Student: The target is glutathione peroxidase from Gammaproteobacteria.

Target sequence: MKHLAKITIIGLLCLANTSLSYASCDPLLNYESKRLHSSKSIDFCQAFEGKTLLIVNTASRCGFTPQLSQLEALYQKYKDEGLEIVGFPSNSFRQELATEAETASVCFKNFGVSFTMLAPSYVTGPQQNDFYKMLKQRTEKSPNWNFNKFLISSDLSSISLFRSQVTPLDSVLEEAIKRSLN

Starting binder: NDYTPEDFRVILDQLQAALNELREEGTVSRRDLARLAEILDRLAASSDPDEKARLAFEFERVLQ

Structure prediction before any mutation:
Amino acid sequence: MKHLAKITIIGLLCLANTSLSYASCDPLLNYESKRLHSSKSIDFCQAFEGKTLLIVNTASRCGFTPQLSQLEALYQKYKDEGLEIVGFPSNSFRQELATEAETASVCFKNFGVSFTMLAPSYVTGPQQNDFYKMLKQRTEKSPNWNFNKFLISSDLSSISLFRSQVTPLDSVLEEAIKRSLN
Amino acid sequence: NDYTPEDFRVILDQLQAALNELREEGTVSRRDLARLAEILDRLAASSDPDEKARLAFEFERVLQ
Repeated sequence: MKHLAKITIIGLLCLANTSLSYASCDPLLNYESKRLHSSKSIDFCQAFEGKTLLIVNTASRCGFTPQLSQLEALYQKYKDEGLEIVGFPSNSFRQELATEAETASVCFKNFGVSFTMLAPSYVTGPQQNDFYKMLKQRTEKSPNWNFNKFLISSDLSSISLFRSQVTPLDSVLEEAIKRSLN
Repeated sequence: NDYTPEDFRVILDQLQAALNELREEGTVSRRDLARLAEILDRLAASSDPDEKARLAFEFERVLQ
């Protein structure tokens, strides 16, 4: 009967160590947003940990809006290899539509977007959302126009900015994505 | 178009800031930077909302 009491004490100490897992979420992924034209929210830590992330600020009525088709093609090409694309619709540059329903119609109906699209928010300026504030803290950069892209490596150790004119396909951006996924 | 005067003021200010950043980053040719600067000068000088909207779109087209 002397050996049973020692095992019980050791068992309790092992259980106390299981609480460490939630402390590992990087502050960059400490963000939550509603999905575009939805009551549902997405938590970045839960959804995107371990993924290669392409973060894009979008608008529905600018000259770069056709890049949504190339972003969808890029997503379809690499999603099974660990690519996630996250679109941030924004009127920061005054080229978004007046209602969330109109923005959703462009993204989902006109361009057939299947990657994550969020509720509209500010991506630069005094009302910049907390995700883009964290990107600015880490890179000293913010979007300068619509369709700027931040590529974030799966271990969050590398963040690269690609400006509006860099296309999603057949570009230095696609080459950087391929390197990040290997 | 349904852009307000405030919308065009924000667009112009942001495109001017973007041009300065593109110049410093060195990712756009000197020829294209000169074209972009000319477009913004014309946008600033215009009083026609339809011309302003076309010039903002032309800025984006030069980058493509």

Tutor: All structures and binding outcomes here are computed, not measured.

Student: What does I to R at position 11 of the binder do?

Tutor: It is predicted to impair binding severely. In the binder's first helix, I11 rests against the target's R94 and W145, whereas the arginine variant has no reliable placement. A positive charge probably sits poorly between another arginine and an aromatic ring. The start remains the running best.

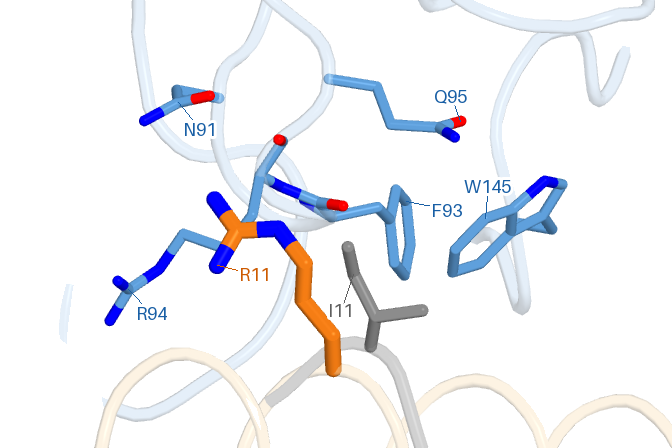
I to R at position 11, overlaid on the earlier pose, with the old side chain gray, the new one orange, and target residues including R94 and W145 blue. Only one of the repeated predictions is pictured each time, with dashes for its possible hydrogen bonds; the discussion ignores those that don't recur across predictions.

Student: How about E to R at position 60?

Tutor: Computed binding goes down sharply. E60, in the binder's third helix, lies against target C62, G63, F64 and W145, hydrogen bonding to the G63 backbone and to W145. With arginine, the binding geometry is uncertain. Glutamate accepts hydrogen bonds while arginine's side chain donates them, a plausible mismatch.

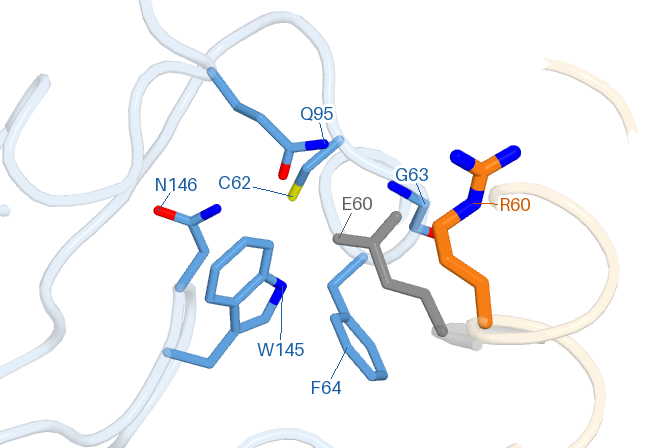
E to R at position 60, overlaid on the earlier pose beside target G63, F64 and W145.

Student: And an uncharged residue there, E to M at position 60?

Tutor: That is computed to be highly unfavorable, and no trustworthy pose emerges. Methionine could offer nonpolar contact to the target's aromatic rings, but it accepts hydrogen bonds poorly. This suggests that avoiding a positive charge is not enough, and that glutamate's polar bonds matter.

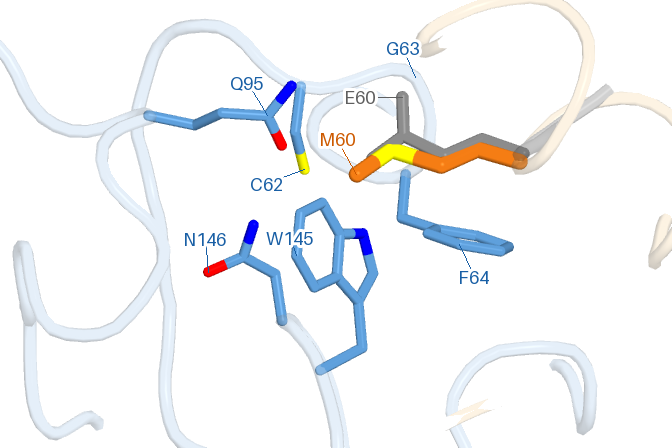
E to M at position 60, placed on the earlier pose near target G63, F64 and W145.

Student: What follows from V to S at position 28?

Tutor: The modelled interaction gets much weaker. V28 sits in a binder loop and only grazes target Q165, and the serine variant cannot be placed with confidence. So faint a contact does not explain the loss, though valine may help the binder hold its shape.

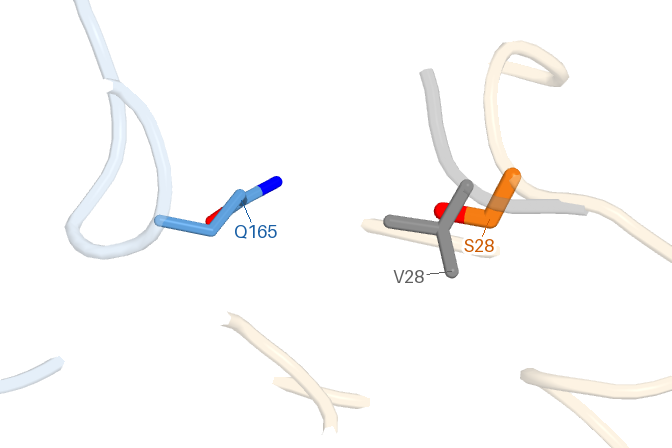
V to S at position 28, superimposed on the earlier pose beside target Q165.

Student: How does Q to M at position 64 fare?

Tutor: It is predicted to improve binding, and this variant becomes the running best. At the binder's C-terminal end, glutamine contacts target F64 and hydrogen bonds to the G63 backbone. Methionine gives up that bond and nestles against both residues. A flexible nonpolar side chain seems to suit this patch better than an amide.

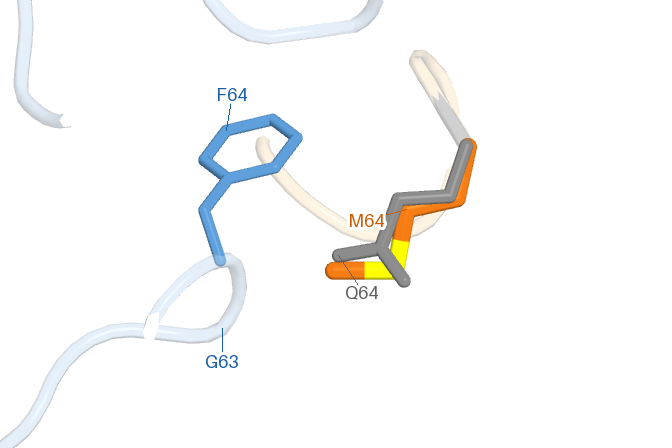
Q to M at position 64, with target G63 and F64.

Student: With M64 carried forward, what about Y to R at position 3?

Tutor: This substitution is predicted to destabilize the complex greatly. Y3, in the binder's opening loop, leans on target R61, and the variant has no dependable pose. An aromatic ring can lie comfortably along an arginine, whereas another arginine would probably be repelled.

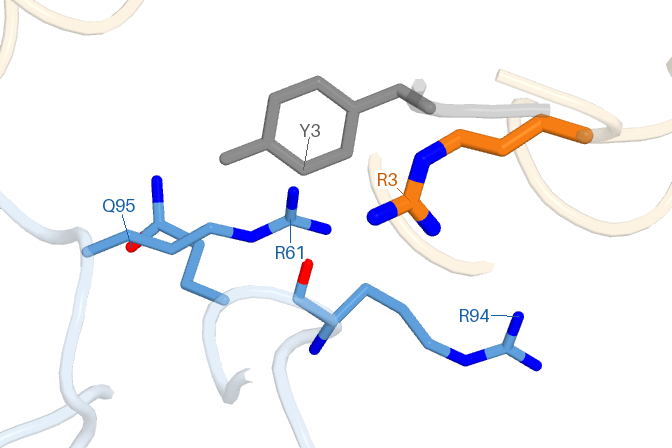
Y to R at position 3, overlaid on the earlier pose near target R61, R94 and Q95.

Student: What happens with E to D at position 21?

Tutor: Computed binding goes up, so D21 joins M64 in the running best. From the first helix, glutamate forms a salt bridge with target R163 and a hydrogen bond with N144. Aspartate keeps the bridge and settles against R163, without the N144 bond in this round. Being a carbon shorter, it may hold the same charge in place with less flexibility to give up.

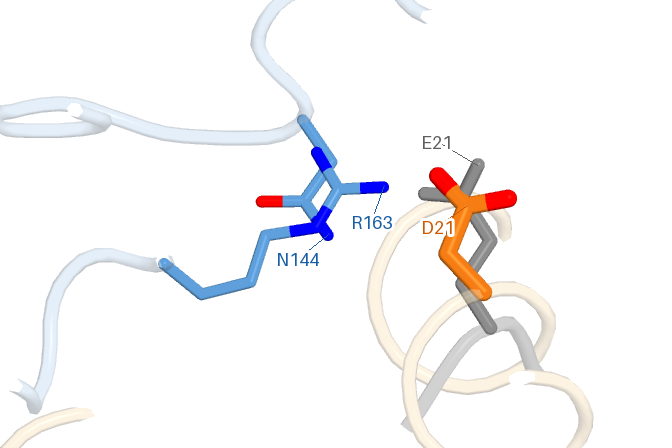
E to D at position 21, with target N144 and R163.

Student: What does E to K at position 60 give?

Tutor: The modelled interaction becomes far weaker than that of the running best, with no clear bound arrangement. Lysine reverses the charge and cannot accept hydrogen bonds from the target's G63 backbone or W145, so it probably shares arginine's difficulty.

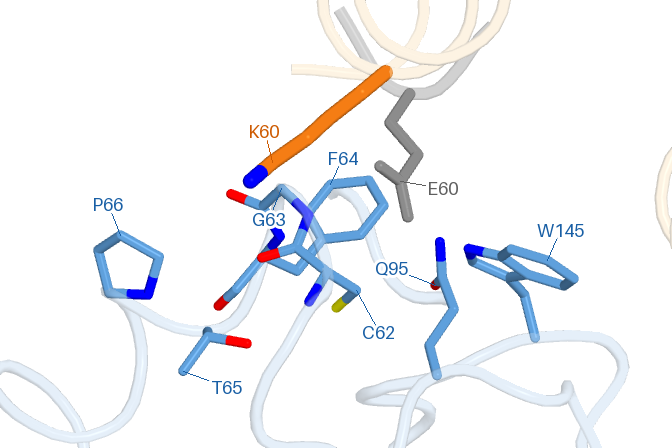
E to K at position 60, set on the earlier pose among target G63, F64, Q95 and W145.

Student: And E to Y at position 60?

Tutor: Tyrosine is computed to be very unfavorable, and its pose is unresolved. Its hydroxyl can form hydrogen bonds, but on a bulky ring it is unlikely to meet target G63 and W145 as glutamate does. Basic, nonpolar and aromatic replacements all point to a need for glutamate's carboxylate and reach.

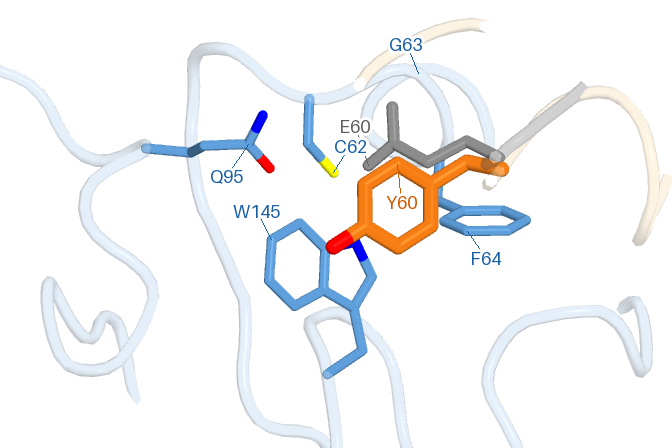
E to Y at position 60, overlaid on the earlier pose beside target G63, F64 and W145.

Student: How does the round with Y to K at position 3 turn out?

Tutor: Computed binding drops steeply. Tyrosine's contact with target R61 gives way to a complex that cannot be modelled reliably. Like arginine, lysine removes the ring and brings a positive charge near R61, and either change could be responsible.

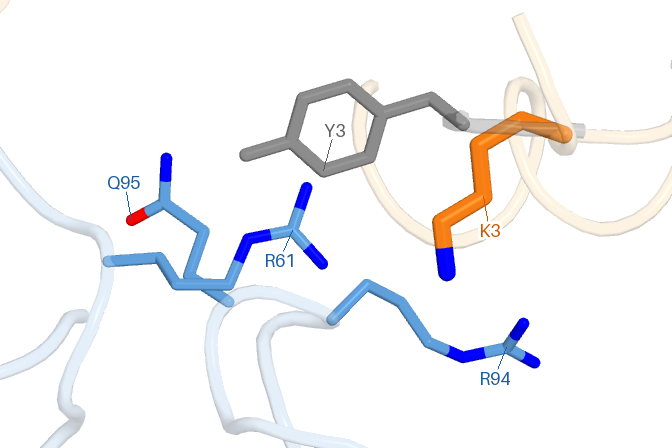
Y to K at position 3, placed on the earlier pose near target R61, R94 and Q95.

Student: What about V to Y at position 10 together with A to H at position 18?

Tutor: The pair is predicted to impair binding greatly, so neither is kept. Both sit in the first helix. Tyrosine retains valine's contact with target R94 and adds a hydrogen bond to the S92 backbone, while histidine retains alanine's contact with target N144 and also reaches W145. However, binder E6 loses its salbridge with R94. The larger side chains may disturb the helix's fit despite their added contacts, but neither can be blamed individually.

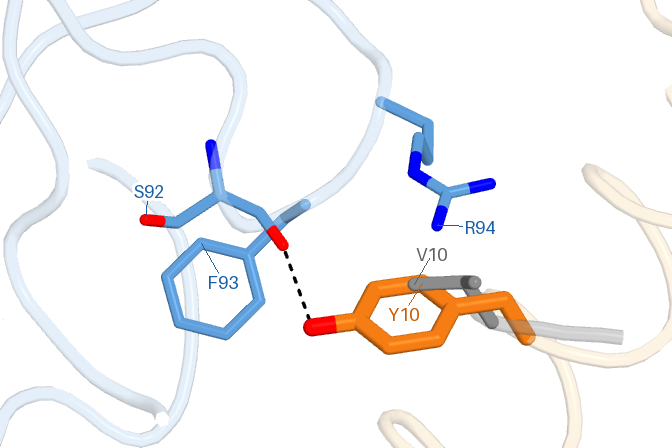
V to Y at position 10, with target S92, F93 and R94.

Student: What is the effect of F to L at position 57?

Tutor: Computed binding is essentially unchanged, and the running best keeps F57. In the third helix, phenylalanine lies against target G63, which leucine only brushes. That contact apparently contributes little.

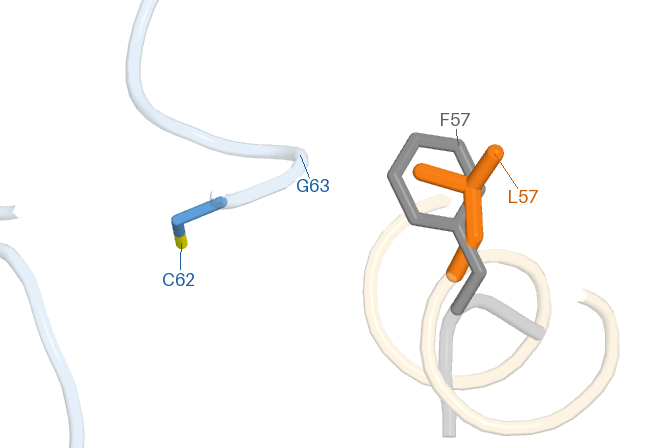
F to L at position 57, with target C62 and G63.

Student: And L to A at position 63?

Tutor: It is predicted to destabilize the complex severely. Near the end of the third helix, L63 presses against target F64, while the alanine variant has no convincing pose. A methyl group is probably too small to cover that aromatic surface.

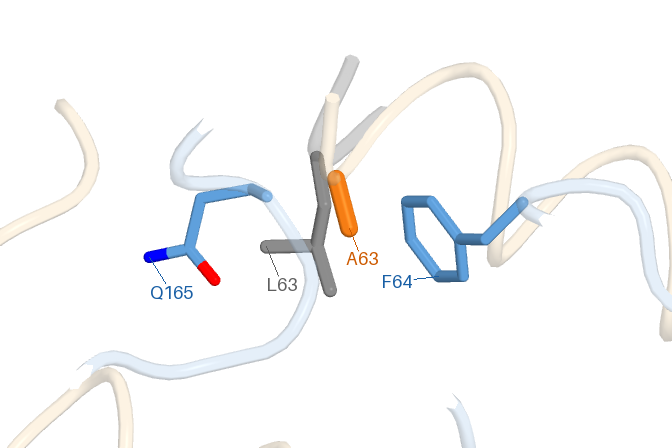
L to A at position 63, superimposed on the earlier pose beside target F64 and Q165.

Student: What comes of I to W at position 11?

Tutor: The modelled interaction gets much weaker, and the binder's placement becomes uncertain. Tryptophan is largely nonpolar but may be too big for the space isoleucine fills against target R94 and W145. Arginine is also larger than isoleucine, so crowding could contribute to both results.

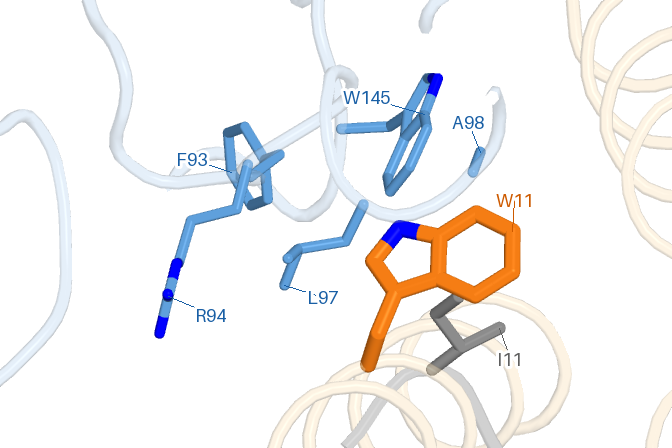
I to W at position 11, overlaid on the earlier pose near target F93, R94 and W145.

Student: How do D to G at position 2 and A to V at position 56 do together?

Tutor: They are computed to be favorable, and both enter the running best. In the opening loop, glycine gives up aspartate's salt bridge with target R61 and hardly reaches that residue. In the third helix, alanine has no consistent target contact, whereas valine meets W145. Binder E60 also gains a hydrogen bond to target Q95. Better coverage of the tryptophan or a more flexible loop might outweigh the lost bridge, but this round cannot separate the substitutions.

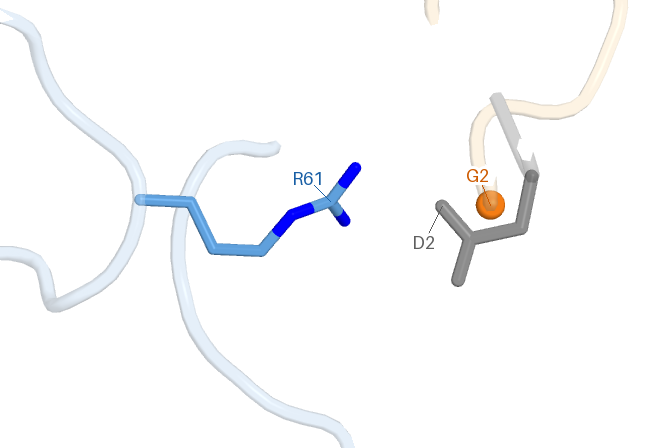
D to G at position 2, with target R61.

Student: Which design comes out best overall?

Tutor: The one carrying G2, D21, V56 and M64, whose predicted binding is far stronger than the start's and whose interface is modelled with confidence.

Its sequence: NGYTPEDFRVILDQLQAALNDLREEGTVSRRDLARLAEILDRLAASSDPDEKARLVFEFERVLM

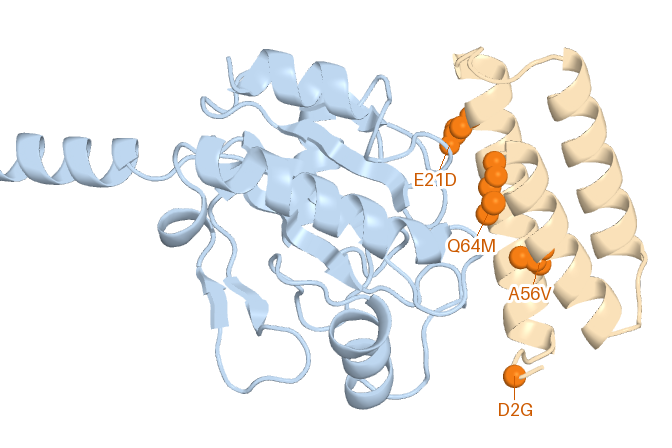
The whole final complex, with the target pale blue, the binder pale orange, and side chains that differ from the start as orange spheres.

Student: So what does this target want from a binder?

Tutor: The predictions favor well-sized nonpolar side chains around its aromatic residues. Binder I11, L15 and V56 meet target W145, while binder L63 and M64 cover target F64. Touching both rings, binder E60 hydrogen bonds to the target's G63 backbone, Q95 and W145, and glutamate is favored over every replacement tried.

They also favor acidic partners for much of the target's positive charge. Binder D7 pairs with target R94, and binder E25 with target K141 and R163, though neither position is varied here. At binder position 21, aspartate is preferred to glutamate, bridging to target R163 and, in the final model, hydrogen bonding to N144. Beside target R61, the preference is for tyrosine at binder position 3, which also ends up hydrogen bonding to target Q95.

Binder position 57 tolerates leucine. The predictions argue against positive charges at positions 3, 11 and 60, extra bulk at 11, tyrosine at 10 combined with histidine at 18, alanine at 63, and serine in place of the valine at 28.